# Reshaping a helical minibinder against a nucleoside phosphorylase domain

The target is a nucleoside phosphorylase domain-containing protein from Rikenellaceae. Its site spans strands, loops and helices, mixing aromatic and aliphatic surfaces with polar groups.

Target sequence: MNPTLAILTATELEQRPLRASLDHLSSRFSLVWHVGGMGAGATAESVMRLVHNHRPAWLVQAGIAGTLSEEVEVTESVLVASDYQADLGAWRPETERFEPFTVAESAVVRCPYTSPLETSFRTVAARSVNCACSPLIPHGAAMVETMEGAAFFRACQNAGVPFLQLRTISNRVGEPRDQWRIPEALDQLSQDLYRLVTMLSDYPL

Starting binder sequence: MEELTEEEVIEILKEVIEYYKEEFAKTIEKLKNASGKMKRSLKIQLKFLIAQYEYYLFLIAMEFWKLIQREQ

Backbone model:
Amino acid sequence: MNPTLAILTATELEQRPLRASLDHLSSRFSLVWHVGGMGAGATAESVMRLVHNHRPAWLVQAGIAGTLSEEVEVTESVLVASDYQADLGAWRPETERFEPFTVAESAVVRCPYTSPLETSFRTVAARSVNCACSPLIPHGAAMVETMEGAAFFRACQNAGVPFLQLRTISNRVGEPRDQWRIPEALDQLSQDLYRLVTMLSDYPL
Amino acid sequence: MEELTEEEVIEILKEVIEYYKEEFAKTIEKLKNASGKMKRSLKIQLKFLIAQYEYYLFLIAMEFWKLIQREQ
Repeated sequence: MNPTLAILTATELEQRPLRASLDHLSSRFSLVWHVGGMGAGATAESVMRLVHNHRPAWLVQAGIAGTLSEEVEVTESVLVASDYQADLGAWRPETERFEPFTVAESAVVRCPYTSPLETSFRTVAARSVNCACSPLIPHGAAMVETMEGAAFFRACQNAGVPFLQLRTISNRVGEPRDQWRIPEALDQLSQDLYRLVTMLSDYPL
Repeated sequence: MEELTEEEVIEILKEVIEYYKEEFAKTIEKLKNASGKMKRSLKIQLKFLIAQYEYYLFLIAMEFWKLIQREQ
């Protein structure tokens, strides 16, 4: 009996090409697909639903992301090694400074499953935001940014399910939406998700 | 990190609601009298407040969901 691998994307646009690419992997996994919506709440609800309904052996979040770094290029795929909610802080209107809160909710959540894959995938630190003001937040070690990753990590960690987050860069953070290279990013994401899932068949648990 | 009791989740919810209610009210009041650069900056403040309020409410909803699962 094949183990269940659940794949979560924020949008149907992201998921459609992935389903076509992975159609042939049904001999390795029982694949479950879910479109969860953007943002932390939709993502966490989706994880809880997938765990309750399917008890997957793997939960994989797949999607596009913005790069915060000149080292991670548009159309490059990465595995996310750590994530955190970056927009928890005070904006000071008088000085135009963002001052992060020192709270447990903004603590970094680490993915322990990326280490055996580091020879096959670049791994990066990421951050997540719920607001369009993200360019105003000074970035630290984070190299990529999404709207779903921290919530995904936190929900999977709470549920005790093995998890991975695969992202392909569609844009530099701050670029106007009409400059985003979404089709190219999704093409690369499809290929790299196929490669990742193939490797999970032999993952050393 | 630690499992929260029903009472702890309710108290956290109250604290989140009161904090953001006050911050929204103060920001909106300041916006009534603001112009130029300060008005733009106060709108940014409001965007951060909205994003944070939504995130904290989501975390609280997750805690209630965990409490419901434990009752099952």

All structures and binding effects here come from computation, not from laboratory measurement.

The 72-residue binder lays its second helix across the site, from the target's Trp91 and Pro93 to its Met48. Each round modifies the incumbent, the best design so far. Replacements are always in the binder and, unless noted, in that helix.

## 1. K37H + Q45Y + F58L

Binder Lys37 grazes the target's Glu96, Gln45 rests on its Trp91 and Pro93, and Phe58 covers its Ala44 and Ala151. What follows from changing all three?

Predicted affinity is lower, and the starting design stays. His37 and Tyr45 keep the same partners, while Leu58 meets the target's Ala40, Gly41 and Ala44 but not Ala151. No single replacement can be blamed.

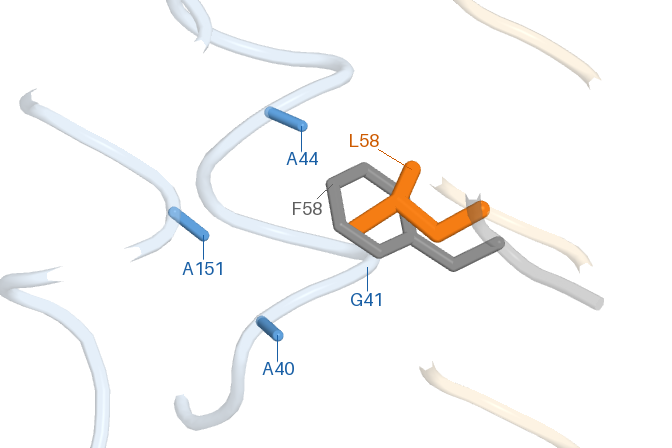
F58L beside target Ala40, Gly41, Ala44 and Ala151, with the old side chain gray, the new one orange and target residues blue. Only one of the repeated predictions is pictured each time, with dashes for its possible hydrogen bonds; the discussion ignores those that don't recur across predictions.

## 2. I44V

Binder Ile44 lies against the target's Trp91, Cys133 and Leu136. Does it matter if the side chain is one carbon shorter?

Predicted affinity hardly moves, so the incumbent stands. Val44 gives up Cys133 but keeps Trp91 and Leu136, which apparently suffices.

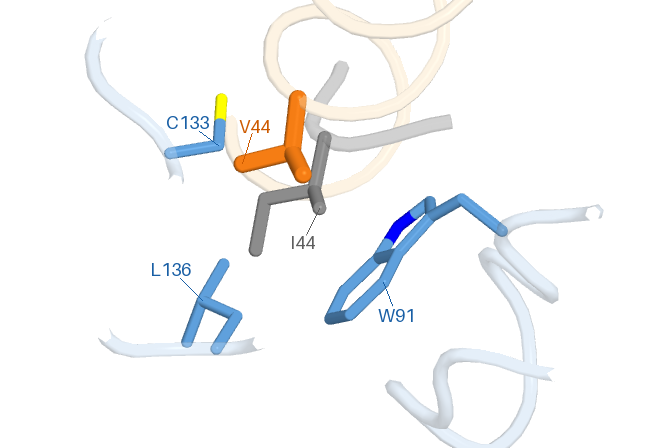
I44V with target Trp91, Cys133 and Leu136.

## 3. K30M

Lys30, in the binder's first helix, has no lasting contact with the target. What does removing its charge do?

Predicted affinity is essentially unchanged, and the replacement is not kept. Met30 also stays off the target, which probably explains the indifference.

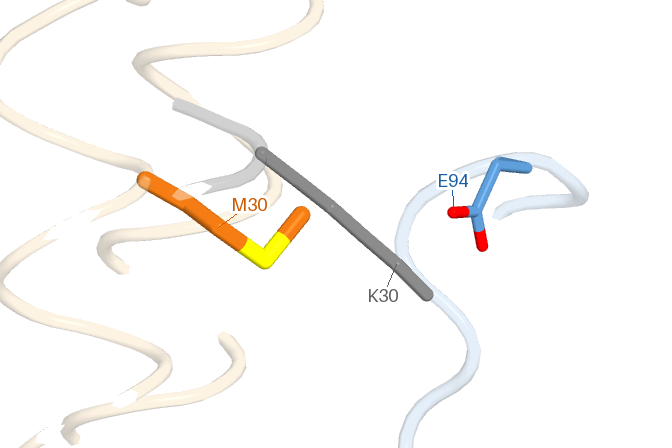
K30M near target Glu94.

## 4. M38G + Q52M + Y55S + L59M

Binder Met38 touches the target's Pro93 and Glu94, and Leu59 its Glu105. Gln52 lies on target Leu88 and hydrogen-bonds to the backbone of Asp87 and Gly89, while Tyr55 covers Ala40, Gln85 and Leu88. How does the interface take these replacements?

Predicted affinity is far lower, and the variant, with no reliable placement on the target, is dropped. Methionine cannot reproduce glutamine's hydrogen bonds, serine lacks tyrosine's broad ring, and glycine tends to loosen helices. Any of these could contribute.

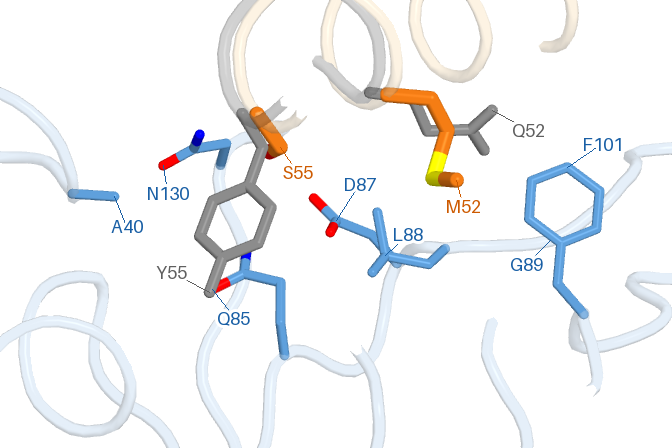
Y55S and Q52M laid onto the earlier design's pose, with target Ala40, Gln85, Asp87, Leu88 and Gly89.

## 5. Y19T + S41A + F48L + A51K

Tyr19, in the binder's first helix, brushes the target's Phe101. Ser41 hydrogen-bonds to target Trp91 and Pro93, Phe48 nestles among Asp87, Trp91, Phe98, Cys131, Cys133 and Ile137, and Ala51 meets Asn130 and Cys131. Which way does this set move the design?

The variant has much lower predicted affinity and is discarded. The binder shifts: Ala41 loses the hydrogen bonds, Leu48 reaches only the target's Asn130 and Cys131, and Lys51 only Asn130. Thr19 gains target Phe101 and Val103, and binder Glu23 pairs with target Arg92, but these seemingly cannot repay the lost anchoring.

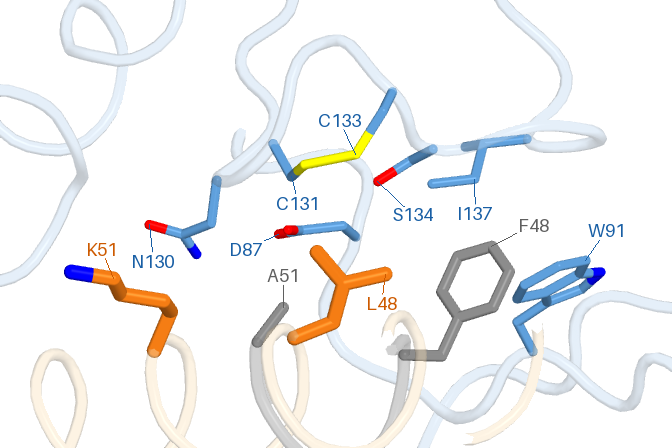
F48L and A51K with target Asp87, Trp91, Asn130, Cys131, Cys133 and Ile137.

## 6. L42F

Binder Leu42 leans on the target's Pro93. What would an aromatic ring do here?

Predicted affinity stays level, and leucine remains. Phe42 also touches only Pro93, so the extra bulk seems to find nothing more to cover.

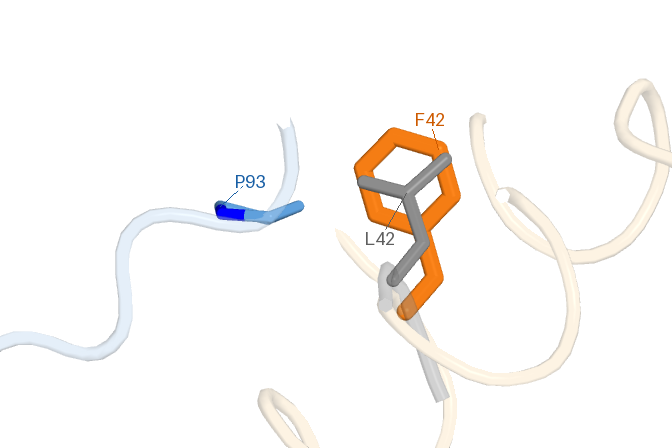
L42F beside target Pro93.

## 7. M62L

Binder Met62 contacts Ala155 on a target helix. How does a branched side chain compare?

Predicted affinity is higher, and this variant becomes the incumbent. Leu62 touches the target's Arg154 as well as Ala155, and binder Trp65 gains target Val47 and Ala155. Leucine, less flexible than methionine, plausibly seats this end of the helix more snugly.

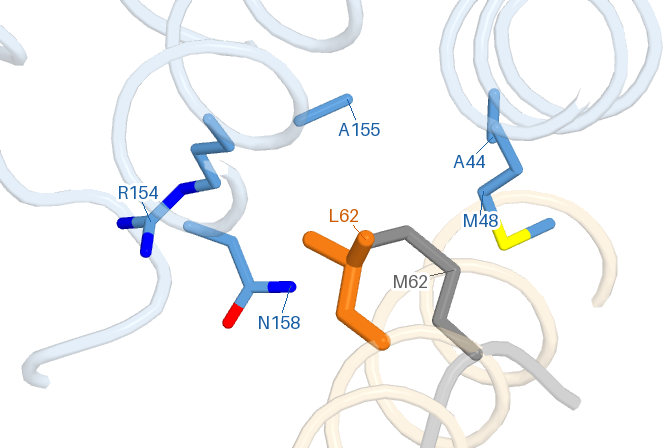
M62L with target Ala44, Met48, Arg154, Ala155 and Asn158.

## 8. Y20H + A51P + E54A + L62A

Binder Tyr20, in the first helix, skims the target's Phe101, and Glu54 its Asn130. Ala51 touches target Asn130 and Cys131, with a backbone hydrogen bond to the former, and Leu62 covers Arg154 and Ala155. What happens when all four change?

Predicted affinity ends up far lower, and the incumbent holds. His20, Ala54 and Ala62 make no stable contacts, and Pro51 retains only packing against target Asn130. Proline may distort the helix while alanine strips away packing, but the effects cannot be separated.

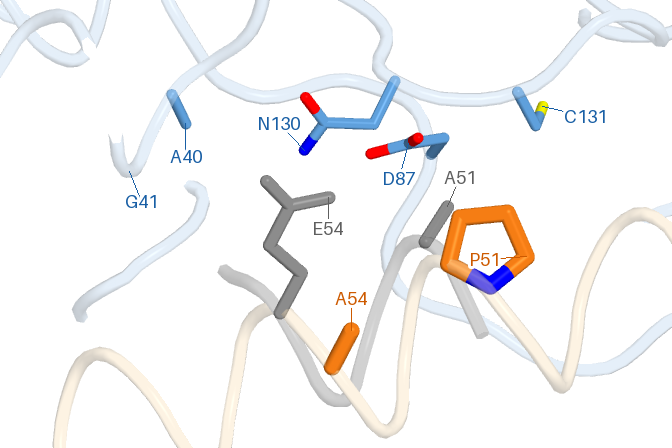
A51P and E54A with target Ala40, Gly41, Asp87, Asn130 and Cys131.

## 9. K47Q

Binder Lys47 rests on the target's Cys133. Does its charge count?

There is no real change in predicted affinity, and lysine stays. Gln47 keeps the contact, suggesting that the side chain's carbon stem does the work. Binder Trp65 slips off target Val47 and Ala155 without evident cost.

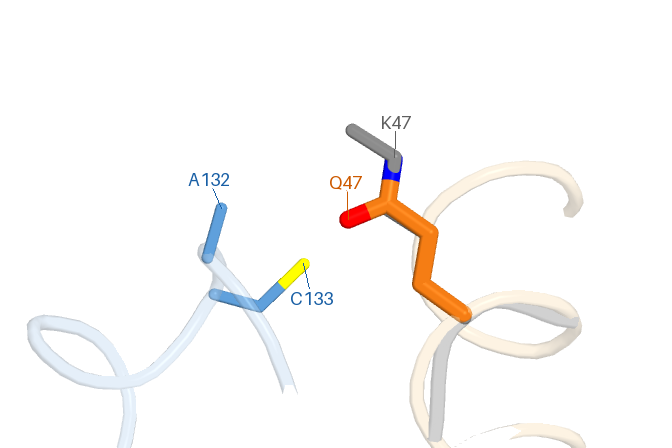
K47Q beside target Ala132 and Cys133.

## 10. Y55W + F58I + W65Q

Binder Tyr55 covers the target's Ala40, Gln85 and Leu88 and hydrogen-bonds to its Arg154. Phe58 meets target Ala40, Ala44, Ala151 and Arg154, and Trp65 meets Val47, Met48, Ala155 and Ala159. What comes of exchanging these aromatics?

Predicted affinity is about the same, so nothing is carried forward. Trp55 adds the target's Ala150 and Ala151 but drops the hydrogen bond, Ile58 touches Ala40 and Gly41, and Gln65 keeps only Met48. Gains and losses may cancel.

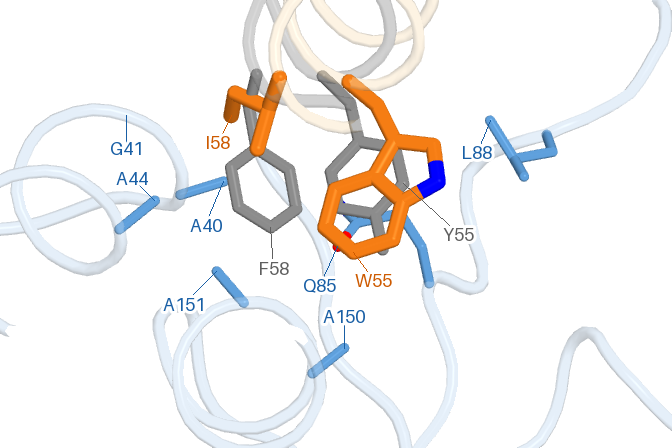
Y55W and F58I with target Ala40, Gly41, Ala44, Leu88, Ala150 and Ala151.

## 11. L59V

Binder Leu59 lies against the target's Glu105. How will valine serve?

It gives lower predicted affinity and is set aside. Val59 touches target Arg154 instead, and binder Phe58 and Trp65 lose some packing. Valine's shorter reach and weaker preference for helices are both possible causes.

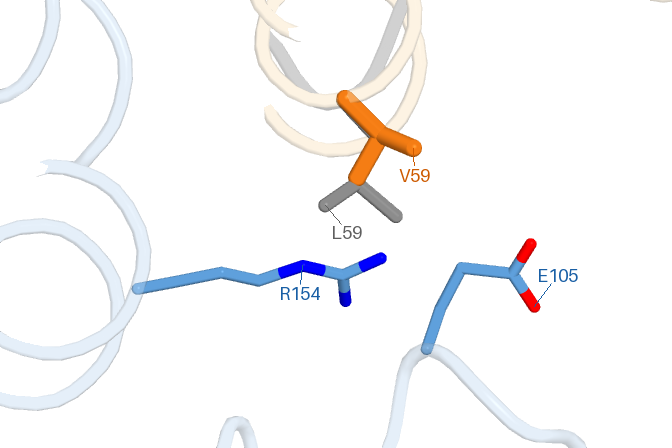
L59V with target Glu105 and Arg154.

## 12. I28E + I44V + Q45H + Y55W

Ile28, in the binder's first helix, is clear of the target. Ile44 now touches target Trp91 and Leu136, Gln45 touches Trp91 and Pro93, and Tyr55 sits on Ala40, Gln85 and Leu88, bonded to Arg154. What is the combined effect?

Higher predicted affinity makes this the incumbent, with all four replacements. Glu28 stays clear, Val44 adds target Cys133, and His45 hydrogen-bonds to the backbone of Trp91. Trp55 extends over the target's Ala150, Ala151 and Arg154 and bonds to the backbone of Glu105. The larger ring is an appealing explanation, though it is not tested alone.

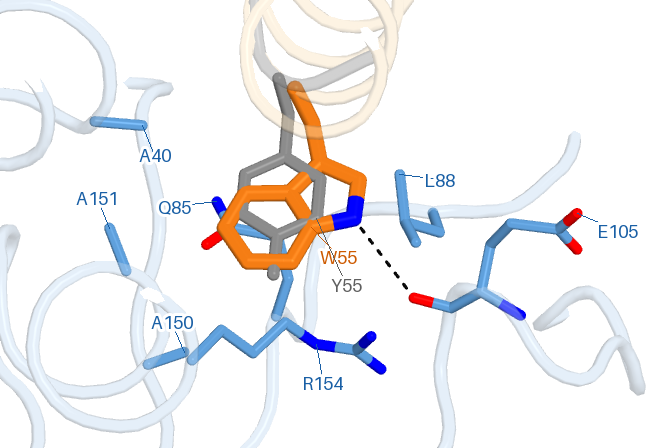
Y55W with target Ala40, Gln85, Leu88, Glu105, Ala150, Ala151 and Arg154.

## 13. V44F + H45Q + W55Y + W65F

Binder Val44 touches the target's Trp91, Cys133 and Leu136, and His45 bonds to its Trp91. Trp55 spans target Leu88 to Ala151, while Trp65 covers Val47, Met48, Val51, Ala155 and Ala159. Where do these replacements leave the design?

They leave it with lower predicted affinity, and the incumbent remains. Phe44 misses target Cys133, Gln45 loses the hydrogen bond, Tyr55 withdraws from Ala150 and Ala151, and Phe65 touches only Met48. Reduced coverage by the smaller rings is a likely contributor.

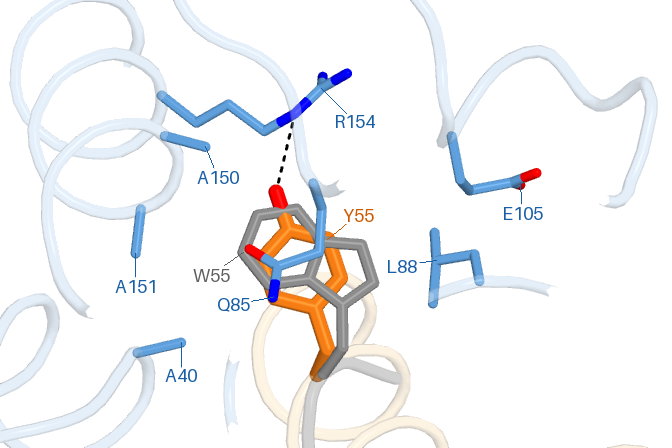
W55Y with target Ala40, Leu88, Glu105, Ala150, Ala151 and Arg154.

## 14. K37E + K47I + W55M + Y56F

Binder Lys37 is just within reach of the target's Glu96, and Lys47 touches its Cys133. Trp55 covers the patch around target Leu88 and Ala151, and Tyr56 lies on Leu88 and Glu105. How does this combination fare?

Predicted affinity is much lower, no dependable binding pose emerges, and the variant is rejected. Methionine lacks tryptophan's flat face and hydrogen-bond donor, and Glu37 might repel target Glu96, but neither cause is established.

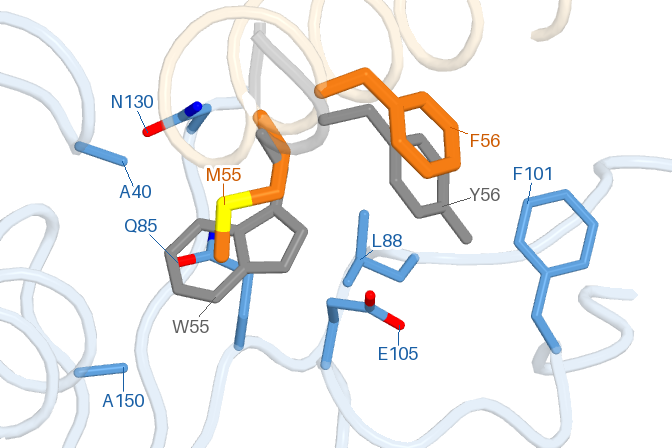
W55M and Y56F with target Ala40, Leu88, Phe101, Glu105 and Ala150.

## 15. W65Q

Binder Trp65 spreads over the target's Val47, Met48, Val51, Ala155 and Ala159. What does glutamine do here by itself?

Predicted affinity comes out lower, so tryptophan stays. Gln65 retains only target Met48, and binder Gln69 loses its hydrogen bond to target Asn158. In this setting, nothing appears to compensate for the uncovered nonpolar surface.

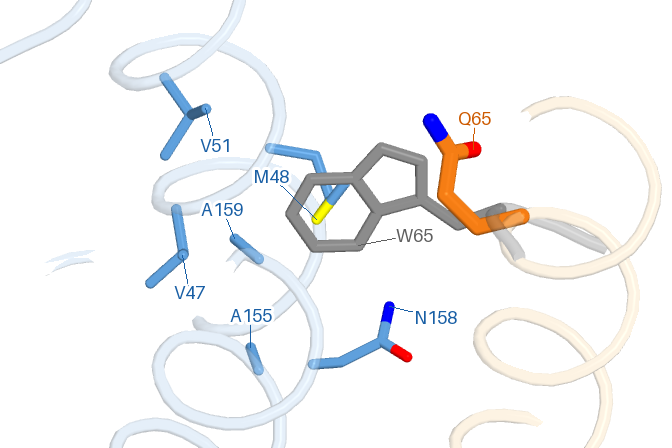
W65Q with target Val47, Met48, Val51, Ala155, Asn158 and Ala159.

## 16. H45Q

Binder His45 touches the target's Trp91 and Pro93 and bonds to the Trp91 backbone. What does returning to glutamine reveal?

Predicted affinity is much as before, and histidine is retained. Gln45 keeps the packing without the hydrogen bond, so that bond probably did little for round 12.

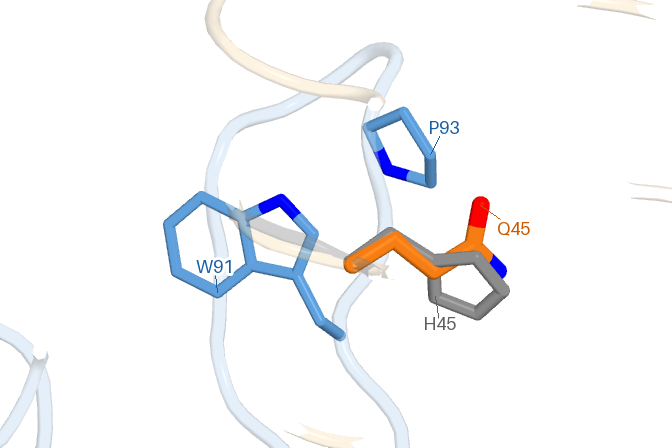
H45Q with target Trp91 and Pro93.

## 17. L59P

Binder Leu59 now contacts the target's Glu105 and Arg154. What does proline make of this position?

Far lower predicted affinity rules it out. Pro59 keeps only Arg154, and binder Ala51 and Gln52 lose contacts two turns away. Proline has no backbone amide hydrogen, so a disturbed helix is the likely reason.

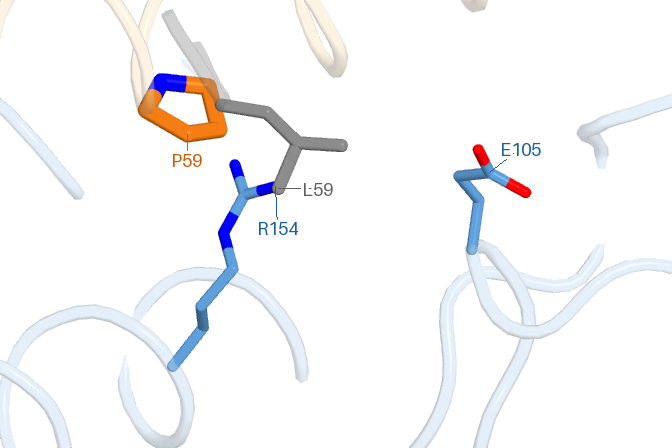
L59P with target Glu105 and Arg154.

## 18. A51V + F58I + W65Q

Binder Ala51 meets the target's Asn130 and Cys131, Phe58 its Ala40, Ala44, Ala151 and Arg154, and Trp65 the patch around its Met48. What do these replacements do together?

Predicted affinity is higher, and all three enter the incumbent. Val51 touches target Asp87 and Cys131, Ile58 covers Ala40, Gly41 and Ala44, and Gln65 hydrogen-bonds to Asn158 while keeping Met48. Binder Glu54 also bonds to the backbone of target Gly41. Since W65Q alone lowered predicted affinity, its partners perhaps reseat the helix in a way that accommodates glutamine.

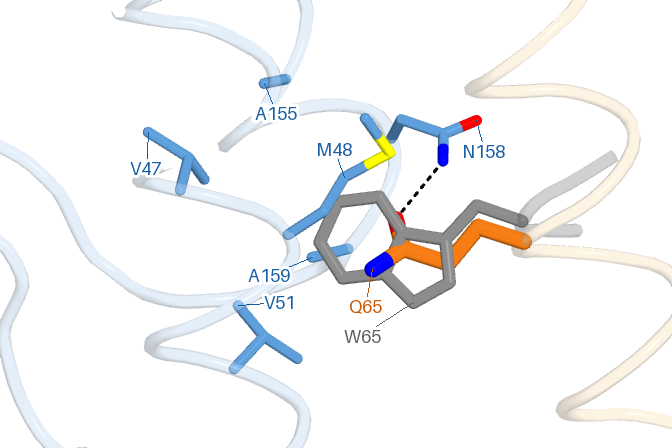
W65Q with target Val47, Met48, Val51, Ala155, Asn158 and Ala159.

## What the target wants from a binder

The best design is that of round 18, carrying I28E + I44V + Q45H + A51V + Y55W + F58I + M62L + W65Q. Its interface is confidently modelled, and its predicted affinity is far higher than the starting design's.

Final binder sequence: MEELTEEEVIEILKEVIEYYKEEFAKTEEKLKNASGKMKRSLKVHLKFLIVQYEWYLILIALEFQKLIQREQ

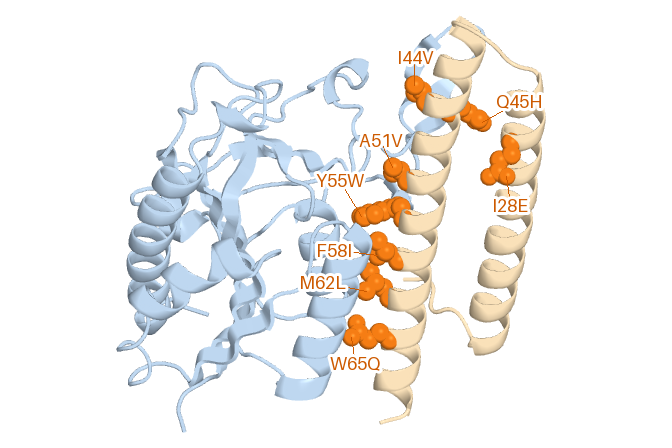
The final complex, with the target pale blue, the binder pale orange and side chains that differ from the start as orange spheres.

The predictions favor an unbroken helix with aromatic anchors: binder Phe48 among the target's Trp91, Phe98 and Ile137, and Trp55 between its Leu88 and Ala151. Binder Ser41 and Gln52 supply hydrogen bonds to the target stretch from Gly89 to Pro93. Support for these choices comes from contacts and grouped replacements, whereas single replacements directly favor leucine at binder positions 59 and 62.

Binder positions 30, 42, 44, 45 and 47 tolerate the alternatives tried singly. Val51, Ile58 and Gln65 are favored as a set; without the first two, position 65 prefers tryptophan. The predictions argue against proline within the binding helix, valine at 59, and combinations that shrink the anchors or strip away their neighboring hydrogen bonds.